Interviewer: The target is a bacterial PTS EIIA type-4 domain-containing protein.

Target sequence: MTGIVICHKSLAFDLIETASTILGHKEDLHGFSNEKITTEEAVTQIKSLIKTIGDPENVVFMVDLQGGNCWTIAKILTRSHSGYFVLSGVNLPMIFSFLTKKNQLSALDLIHTIEKDAHRGILLEP

Starting binder: SPLVPYIILAAELFKDDPYAAPKSVERLAGVVKAAAEQSTDPREKARLESLYRRLVVNLAKLRAKQ

In silico complex, binder last:
């Protein structure tokens, strides 16, 4: 499974850097920013990245906000390939889960597991 | 260390996880142990030491499955 984090500003890169500092790797995980480019330019650039990676059968796009521009970019990409998936609301638990479990689970089991783990860092207190 | 909250978060997620890669759990256990050794807060240190022990137990379980 390949992961592509797509966020506004530098958020994708900061999330990946934080996770990789703690887990010691960022294997199969890539960051992308929609800053200062059009949706069409972003789709073209990400298609080029996917080809450079080796046209993986399965990709999960982890985006910042459902319904935002990064989400729209990812949804366009999923229309072109049935093995591509989109998760919104990307956070550190989602990325930790991806990096830790990507080689232990099937593509379908992985995407459901990382969605579930993404919620485990959200706790109401007291 | 400003990274301790993130280290704790990762440790909590994987201390009992049967699907975590053994290499990732091993790396995380080392990072948790190092953070515990550097901590000057007794409560933080105790929490990190507890998480370390849980990660070591899970690492043994994960390796036994290989």
């Amino acid at each position: 499974m390949t992961g592509i984090v797509i966020c506004h500003k530098s958020l994708a890169f900061d999330l990946i850097e934080t996770a990789s500092t703690i887990l010691g790797h960022k294997e199969d995980l890539h960051g992308f920013s929609n800053e200062k480019i059009t949706t069409e330019e972003a789709v073209t650039q990400i298609k080029s990245l996917i080809k450079t990676i080796g046209d993986p059968e399965n990709v999960v796009f982890m985006v910042d906000l459902q319904g935002g521009n990064c989400w729209t970019i990812a949804k366009i990409l999923t229309r072109s390939h049935s093995g591509y998936f989109v998760l919104s609301g990307v956070n550190l638990p989602m990325i930790f889960s991806f990096l830790t479990k990507k080689n232990q689970l099937s593509a379908l089991d992985l995407i459901h597991t990382i969605e579930k783990d993404a919620h485990r860092g959200i706790l109401l207190e007291p | 260390s400003p990274l301790v909250p993130y280290i704790i978060l990762a440790a909590e997620l994987f201390k009992d996880d049967p699907y975590a890669a053994p290499k990732s759990v091993e790396r995380l256990a080392g990072v948790v142990k190092a953070a515990a050794e550097q901590s000057t807060d007794p409560r933080e240190k105790a929490r990190l030491e507890s998480l370390y022990r849980r990660l070591v137990v899970n690492l043994a379980k994960l390796r036994a499955k290989q």

Designer: Every structure and effect here comes from a computed prediction of the interface, not from measurement.

Interviewer: Any binding benefit from changing the binder's aspartate 17 to glutamate and valine 31 to tryptophan? Asp17 forms a salt bridge with target Lys101, and Val31 grazes target Ile22.

Designer: None. The pair is a large predicted liability. No reliable binding pose emerges, so neither change can be singled out.

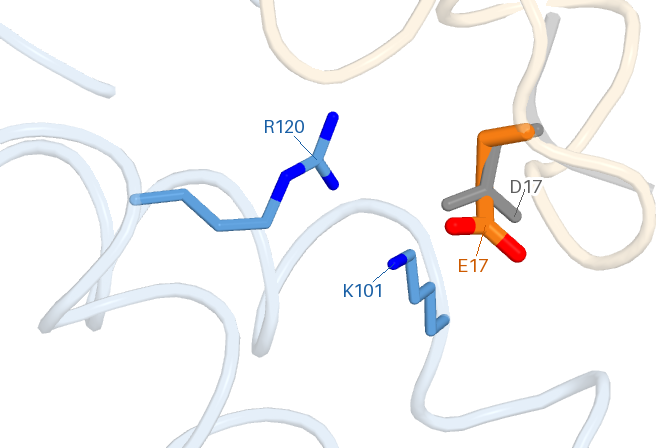
Aspartate 17 to glutamate near target Lys101 and Arg120, with the old side chain gray, the new one orange and target residues blue. These views use one predicted model apiece and draw its polar contacts as dashes; the text follows the consensus of the predictions, so the two can differ.

Interviewer: How do tyrosine 6 to proline and alanine 21 to aspartate affect affinity? Tyr6 rests on target Thr18, Ile22 and Leu92; Ala21 shares a backbone hydrogen bond with target Thr100.

Designer: They probably lower it. The modelled pose is uncertain, but proline could both strip away aromatic packing and distort the first helix.

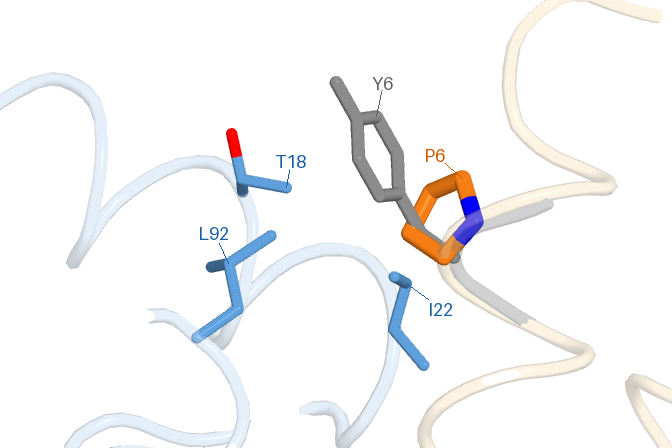
Tyrosine 6 to proline, with target Thr18, Ile22 and Leu92.

Interviewer: Does leucine 13 to glutamate weaken or strengthen the grip? Leu13 lies against target Pro93, Phe96 and Arg120.

Designer: It greatly weakens the predicted grip, leaving no dependable pose. A charge is probably costly on this largely nonpolar patch.

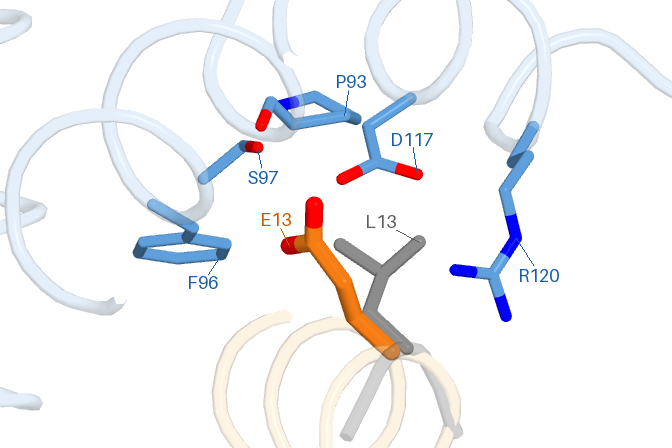
Leucine 13 to glutamate, overlaid on the baseline pose beside target Pro93, Phe96 and Arg120.

Interviewer: Any benefit from leucine 13 to serine, on that same patch, with valine 31 to isoleucine, beside target Ile22?

Designer: None, a large loss is predicted. The binder's placement is unresolved, though both Leu13 candidates suggest that this position needs hydrophobic bulk.

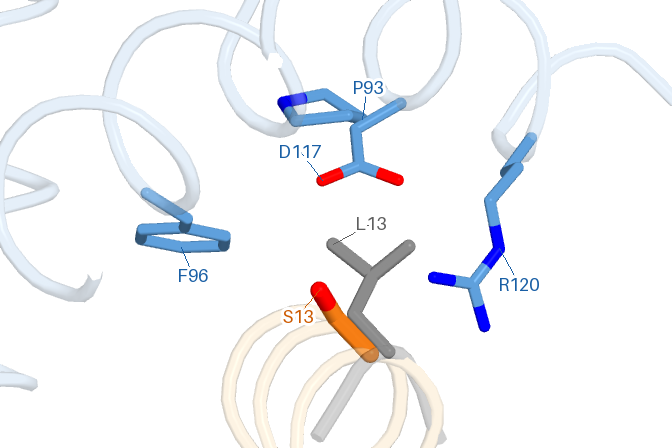
Leucine 13 to serine, overlaid on the baseline pose beside target Pro93 and Phe96.

Interviewer: What does proline 22 to isoleucine do to affinity? Pro22 only brushes target Gln104.

Designer: It probably lowers it sharply, with no trustworthy pose computed. So faint a contact doesn't explain that; proline may shape the start of the second helix.

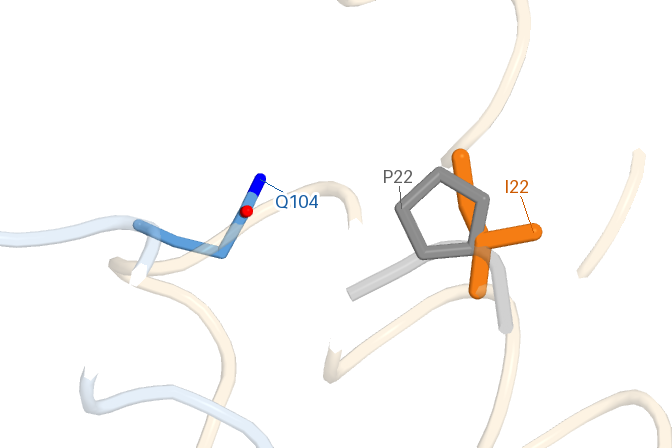
Proline 22 to isoleucine, overlaid on the baseline pose beside target Gln104.

Interviewer: Does isoleucine 7 to serine loosen or tighten the hold? Ile7 just reaches target Ile22.

Designer: It loosens the predicted hold severely. No clear pose remains; perhaps isoleucine supports the binder's own packing.

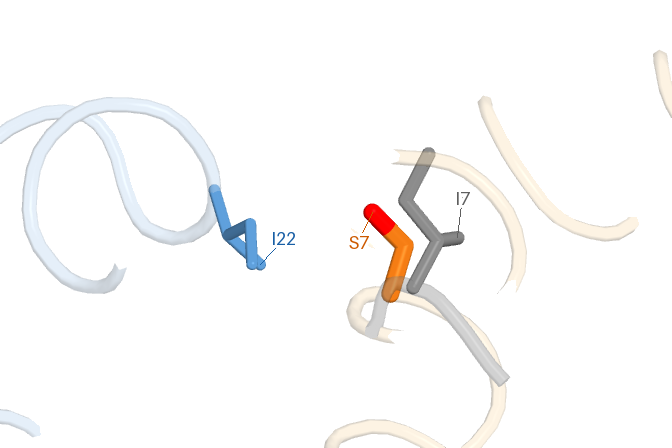
Isoleucine 7 to serine, with target Ile22.

Interviewer: Any gain from phenylalanine 14 to tyrosine and arginine 27 to proline? Phe14 contacts target Phe96, Ser97, Thr100 and Lys101; Arg27 hydrogen-bonds to the backbone of target Thr21.

Designer: None. They are a major predicted liability, without a credible pose. Proline may break the second helix, and the added hydroxyl may fit poorly.

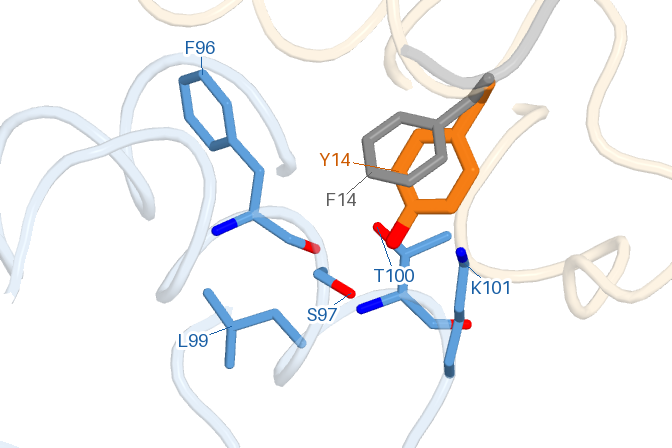
Phenylalanine 14 to tyrosine, overlaid on the baseline pose beside target Phe96, Ser97 and Thr100.

Interviewer: How do tyrosine 19 to tryptophan and alanine 20 to glycine alter affinity? Tyr19 leans on target Leu105, while Ala20 skims target Thr100, Lys101 and Gln104.

Designer: Predicted affinity falls. The new contacts are uncertain, but glycine may make this loop too flexible.

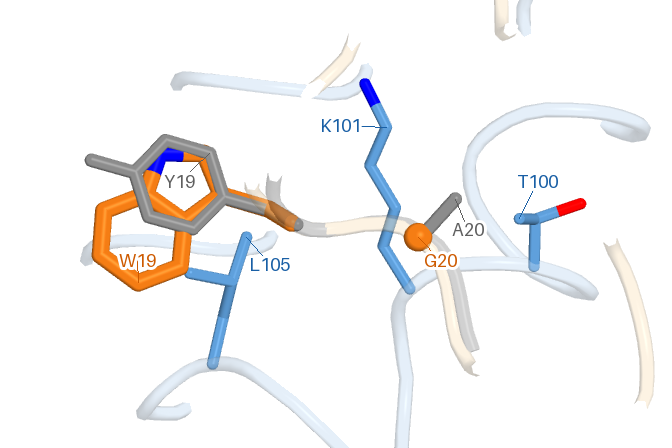
Tyrosine 19 to tryptophan and alanine 20 to glycine, with target Thr100, Lys101 and Leu105.

Interviewer: Is the grip weaker or stronger with leucine 9 to tyrosine and phenylalanine 14 to glutamate? Both original residues touch target Phe96, and Leu9 also meets target Pro93.

Designer: Far weaker in the prediction, with no settled pose. Adding polarity around those hydrophobic residues is a plausible cause.

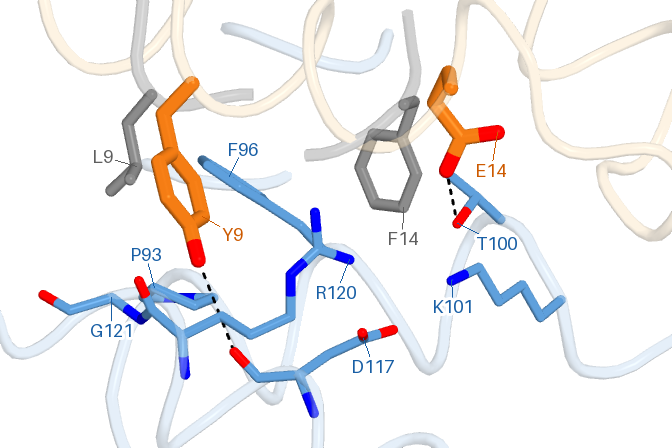
Leucine 9 to tyrosine and phenylalanine 14 to glutamate, with target Pro93, Phe96 and Thr100.

Interviewer: Any benefit from leucine 3 to serine and leucine 9 to phenylalanine? Leu3 grazes target Thr21; Leu9 covers target Pro93 and Phe96.

Designer: None, a heavy loss is expected. The pose is unreliable. Rings may crowd position 9, though neither aromatic replacement appears alone.

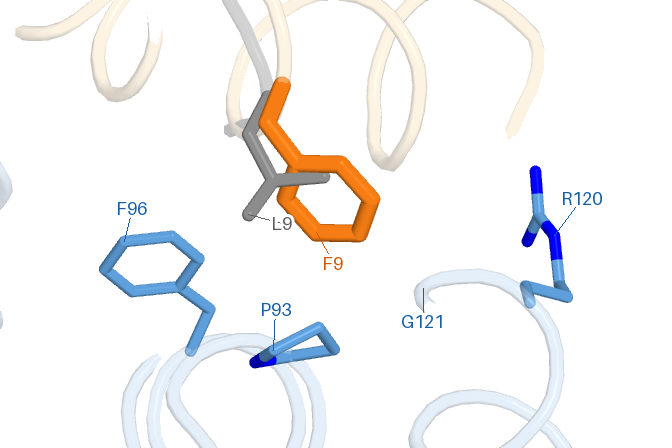
Leucine 9 to phenylalanine, with target Pro93 and Phe96.

Interviewer: How does serine 24 to aspartate affect affinity? Ser24, in the second helix, sits against target Thr100.

Designer: It raises predicted affinity, so this becomes the baseline. Asp24 keeps that contact and adds a hydrogen bond to target His25, probably because its carboxylate is a good acceptor with more reach. Binder Arg27 also shifts its hydrogen bond from the backbone of target Thr21 to that of Leu23.

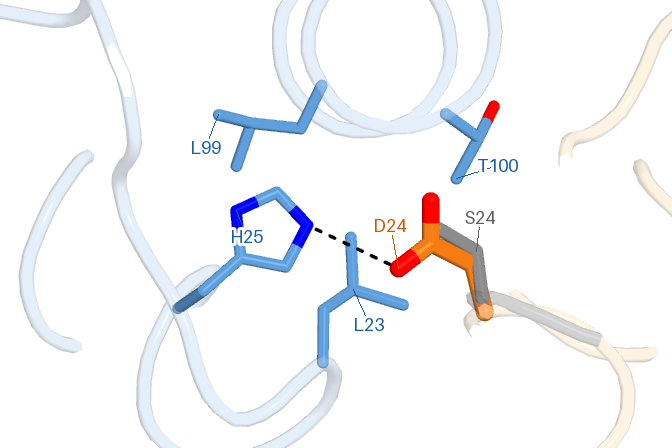
Serine 24 to aspartate, with target His25 and Thr100.

Interviewer: Do tyrosine 6 to arginine and aspartate 24 to glutamate weaken or strengthen binding? Tyr6 covers target Thr18, Ile22 and Leu92; Asp24 bonds to target His25.

Designer: They greatly weaken predicted binding, and no convincing pose forms. Arginine may suit that mostly nonpolar surface poorly, or glutamate may overreach the histidine.

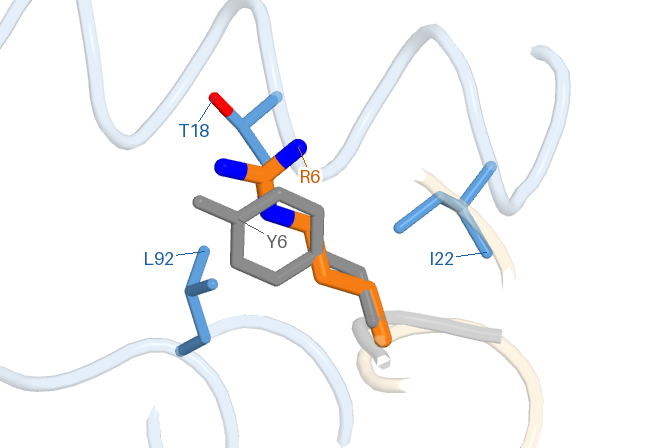
Tyrosine 6 to arginine, with target Thr18, Ile22 and Leu92.

Interviewer: Any benefit from tyrosine 19 to aspartate? Tyr19 now touches target Lys101 and Leu105.

Designer: No predicted benefit and no real harm, so the baseline stays. Asp19 touches the same pair, suggesting that the ring is dispensable.

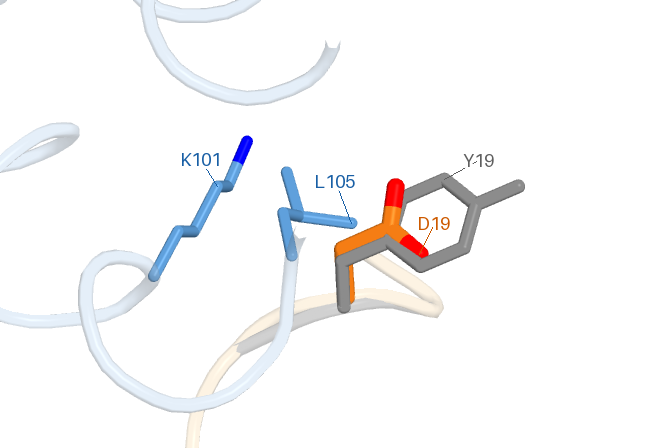
Tyrosine 19 to aspartate, with target Lys101 and Leu105.

Interviewer: How does affinity respond to alanine 10 to serine and phenylalanine 14 to methionine? Both originals meet target Phe96, and Phe14 also reaches target Ser97 and Thr100.

Designer: It is expected to drop. Ser10 keeps its contact, but Met14 retains only target Thr100, and binder Glu12 loses its backbone hydrogen bond to target Arg120. A flexible chain probably cannot replace the ring's broad face.

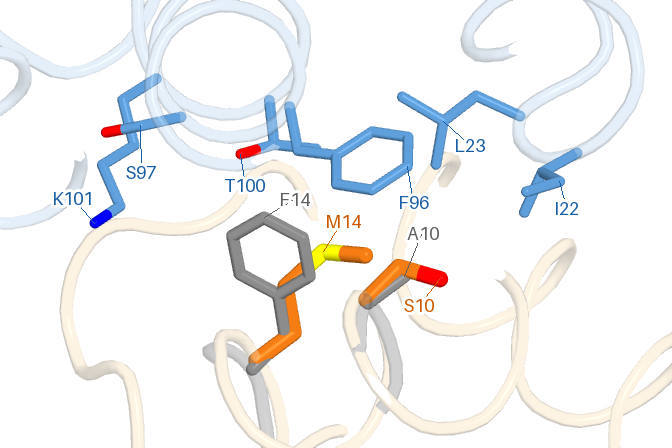
Alanine 10 to serine and phenylalanine 14 to methionine, with target Phe96, Ser97 and Thr100.

Interviewer: Does tyrosine 19 to aspartate with alanine 20 to valine loosen or tighten the grip? Tyr19 meets target Lys101 and Leu105; Ala20 hardly reaches target Thr100, Lys101 and Gln104.

Designer: It tightens the predicted grip, and both changes join the baseline. Asp19 keeps both contacts, while Val20 settles against target Thr100 and Lys101. Since Asp19 alone is neutral, valine's extra bulk probably supplies the gain, despite some contacts lost elsewhere.

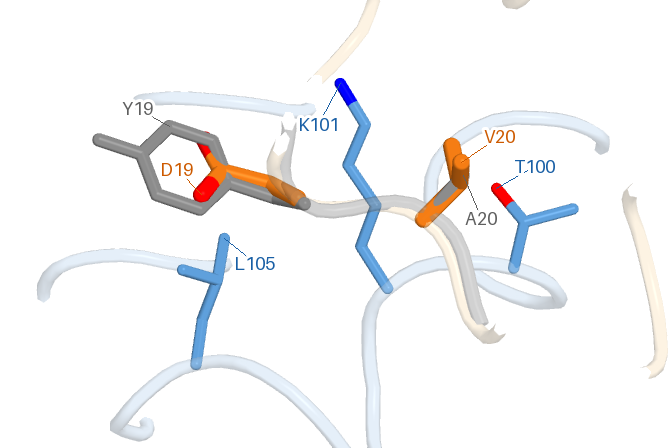
Tyrosine 19 to aspartate and alanine 20 to valine, with target Thr100, Lys101 and Leu105.

Interviewer: Any gain from leucine 3 to serine and isoleucine 7 to tryptophan? The originals brush target Thr21 and Ile22, respectively.

Designer: None, they are a large predicted liability. Ser3 makes no lasting contact, and Trp7 still only grazes target Ile22. The second helix gains contacts while binder Leu13 leaves target Phe96, so the bulky ring may shift the binder.

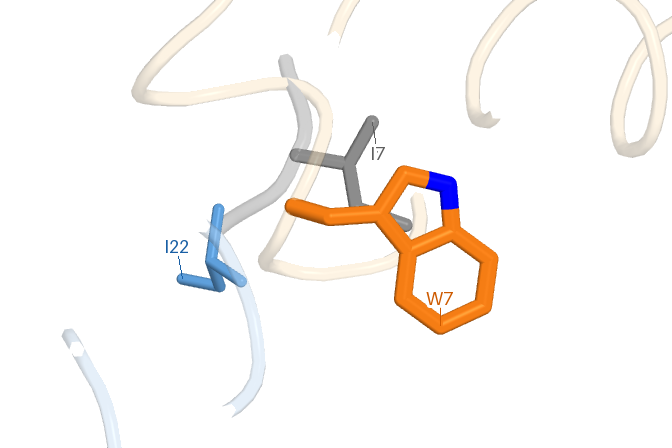
Isoleucine 7 to tryptophan, with target Ile22.

Interviewer: What do phenylalanine 14 to tyrosine and aspartate 19 to glutamine do to affinity? Phe14 rests on target Phe96, Ser97 and Thr100, and Asp19 on target Lys101 and Leu105.

Designer: Predicted affinity falls steeply. Gln19 keeps both contacts, and Tyr14 hydrogen-bonds to the backbone of target Phe96 and Ser97, but binder Leu13 loses target Phe96. Accommodating the hydroxyl may cost more than those bonds repay, though glutamine could share the blame.

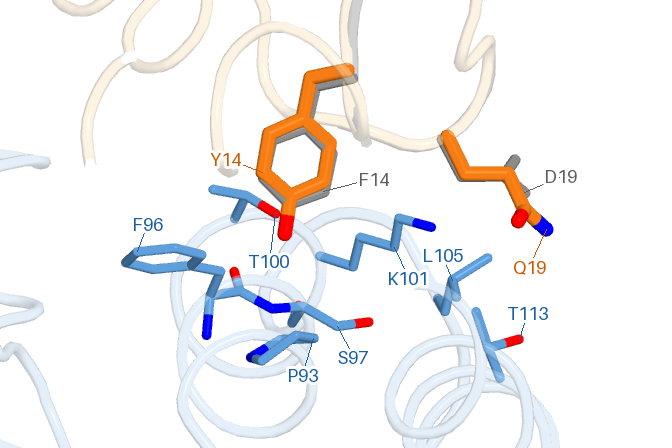
Phenylalanine 14 to tyrosine and aspartate 19 to glutamine, with target Phe96, Ser97, Lys101 and Leu105.

Interviewer: Do valine 4 to threonine and valine 32 to threonine weaken or strengthen the hold? Neither valine consistently touches the target.

Designer: They strengthen the predicted hold, and both are kept. Neither threonine makes steady contact either. Binder Arg27 gains a hydrogen bond to the backbone of target Ile22, hinting at an indirect effect, but the contacts give no clear explanation. Binder Leu13 loses target Phe96 here too, so that loss alone need not be harmful.

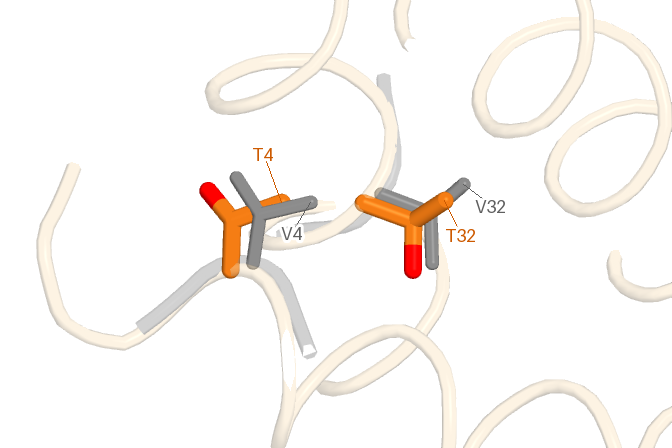
Valine 4 to threonine and valine 32 to threonine, with no target residue close enough to draw.

Interviewer: Which candidate is best overall?

Designer: The one carrying Thr4, Asp19, Val20, Asp24 and Thr32, which is predicted to bind far better than the start, with a confidently modelled interface.

Its sequence: SPLTPYIILAAELFKDDPDVAPKDVERLAGVTKAAAEQSTDPREKARLESLYRRLVVNLAKLRAKQ

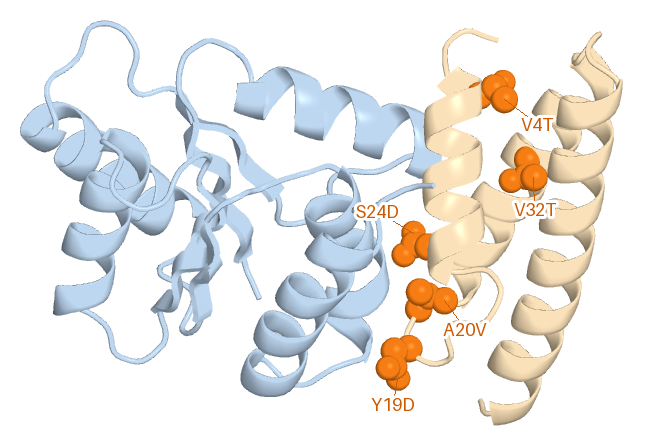
The final complex, with the target pale blue, the binder pale orange and side chains that differ from the start as orange spheres.

Interviewer: What does this target want from a binder?

Designer: The predictions favor a hydrophobic face on the first helix: Tyr6 and Ile7 at target Ile22, and Leu9, Ala10, Leu13 and Phe14 around target Pro93 and Phe96.

In the binder's loop, they favor a compact hydrophobic residue like Val20 against target Thr100 and Lys101, while position 19 accepts tyrosine or aspartate. Ala21 bonds to the backbone of target Thr100, and Asp17 forms salt bridges with target Lys101 and Arg120.

On the second helix, they favor a short acceptor, Asp24, for target His25. Nearby, binder Lys23 pairs with target Glu27, and binder Arg27 bonds to the target's backbone.

They argue against polar replacements at binder positions 7 and 13, and against replacing Pro22. Less certainly, since these changes come in pairs, they also disfavor new prolines within helices, rings at positions 7 and 9, and replacing Tyr6 or Phe14.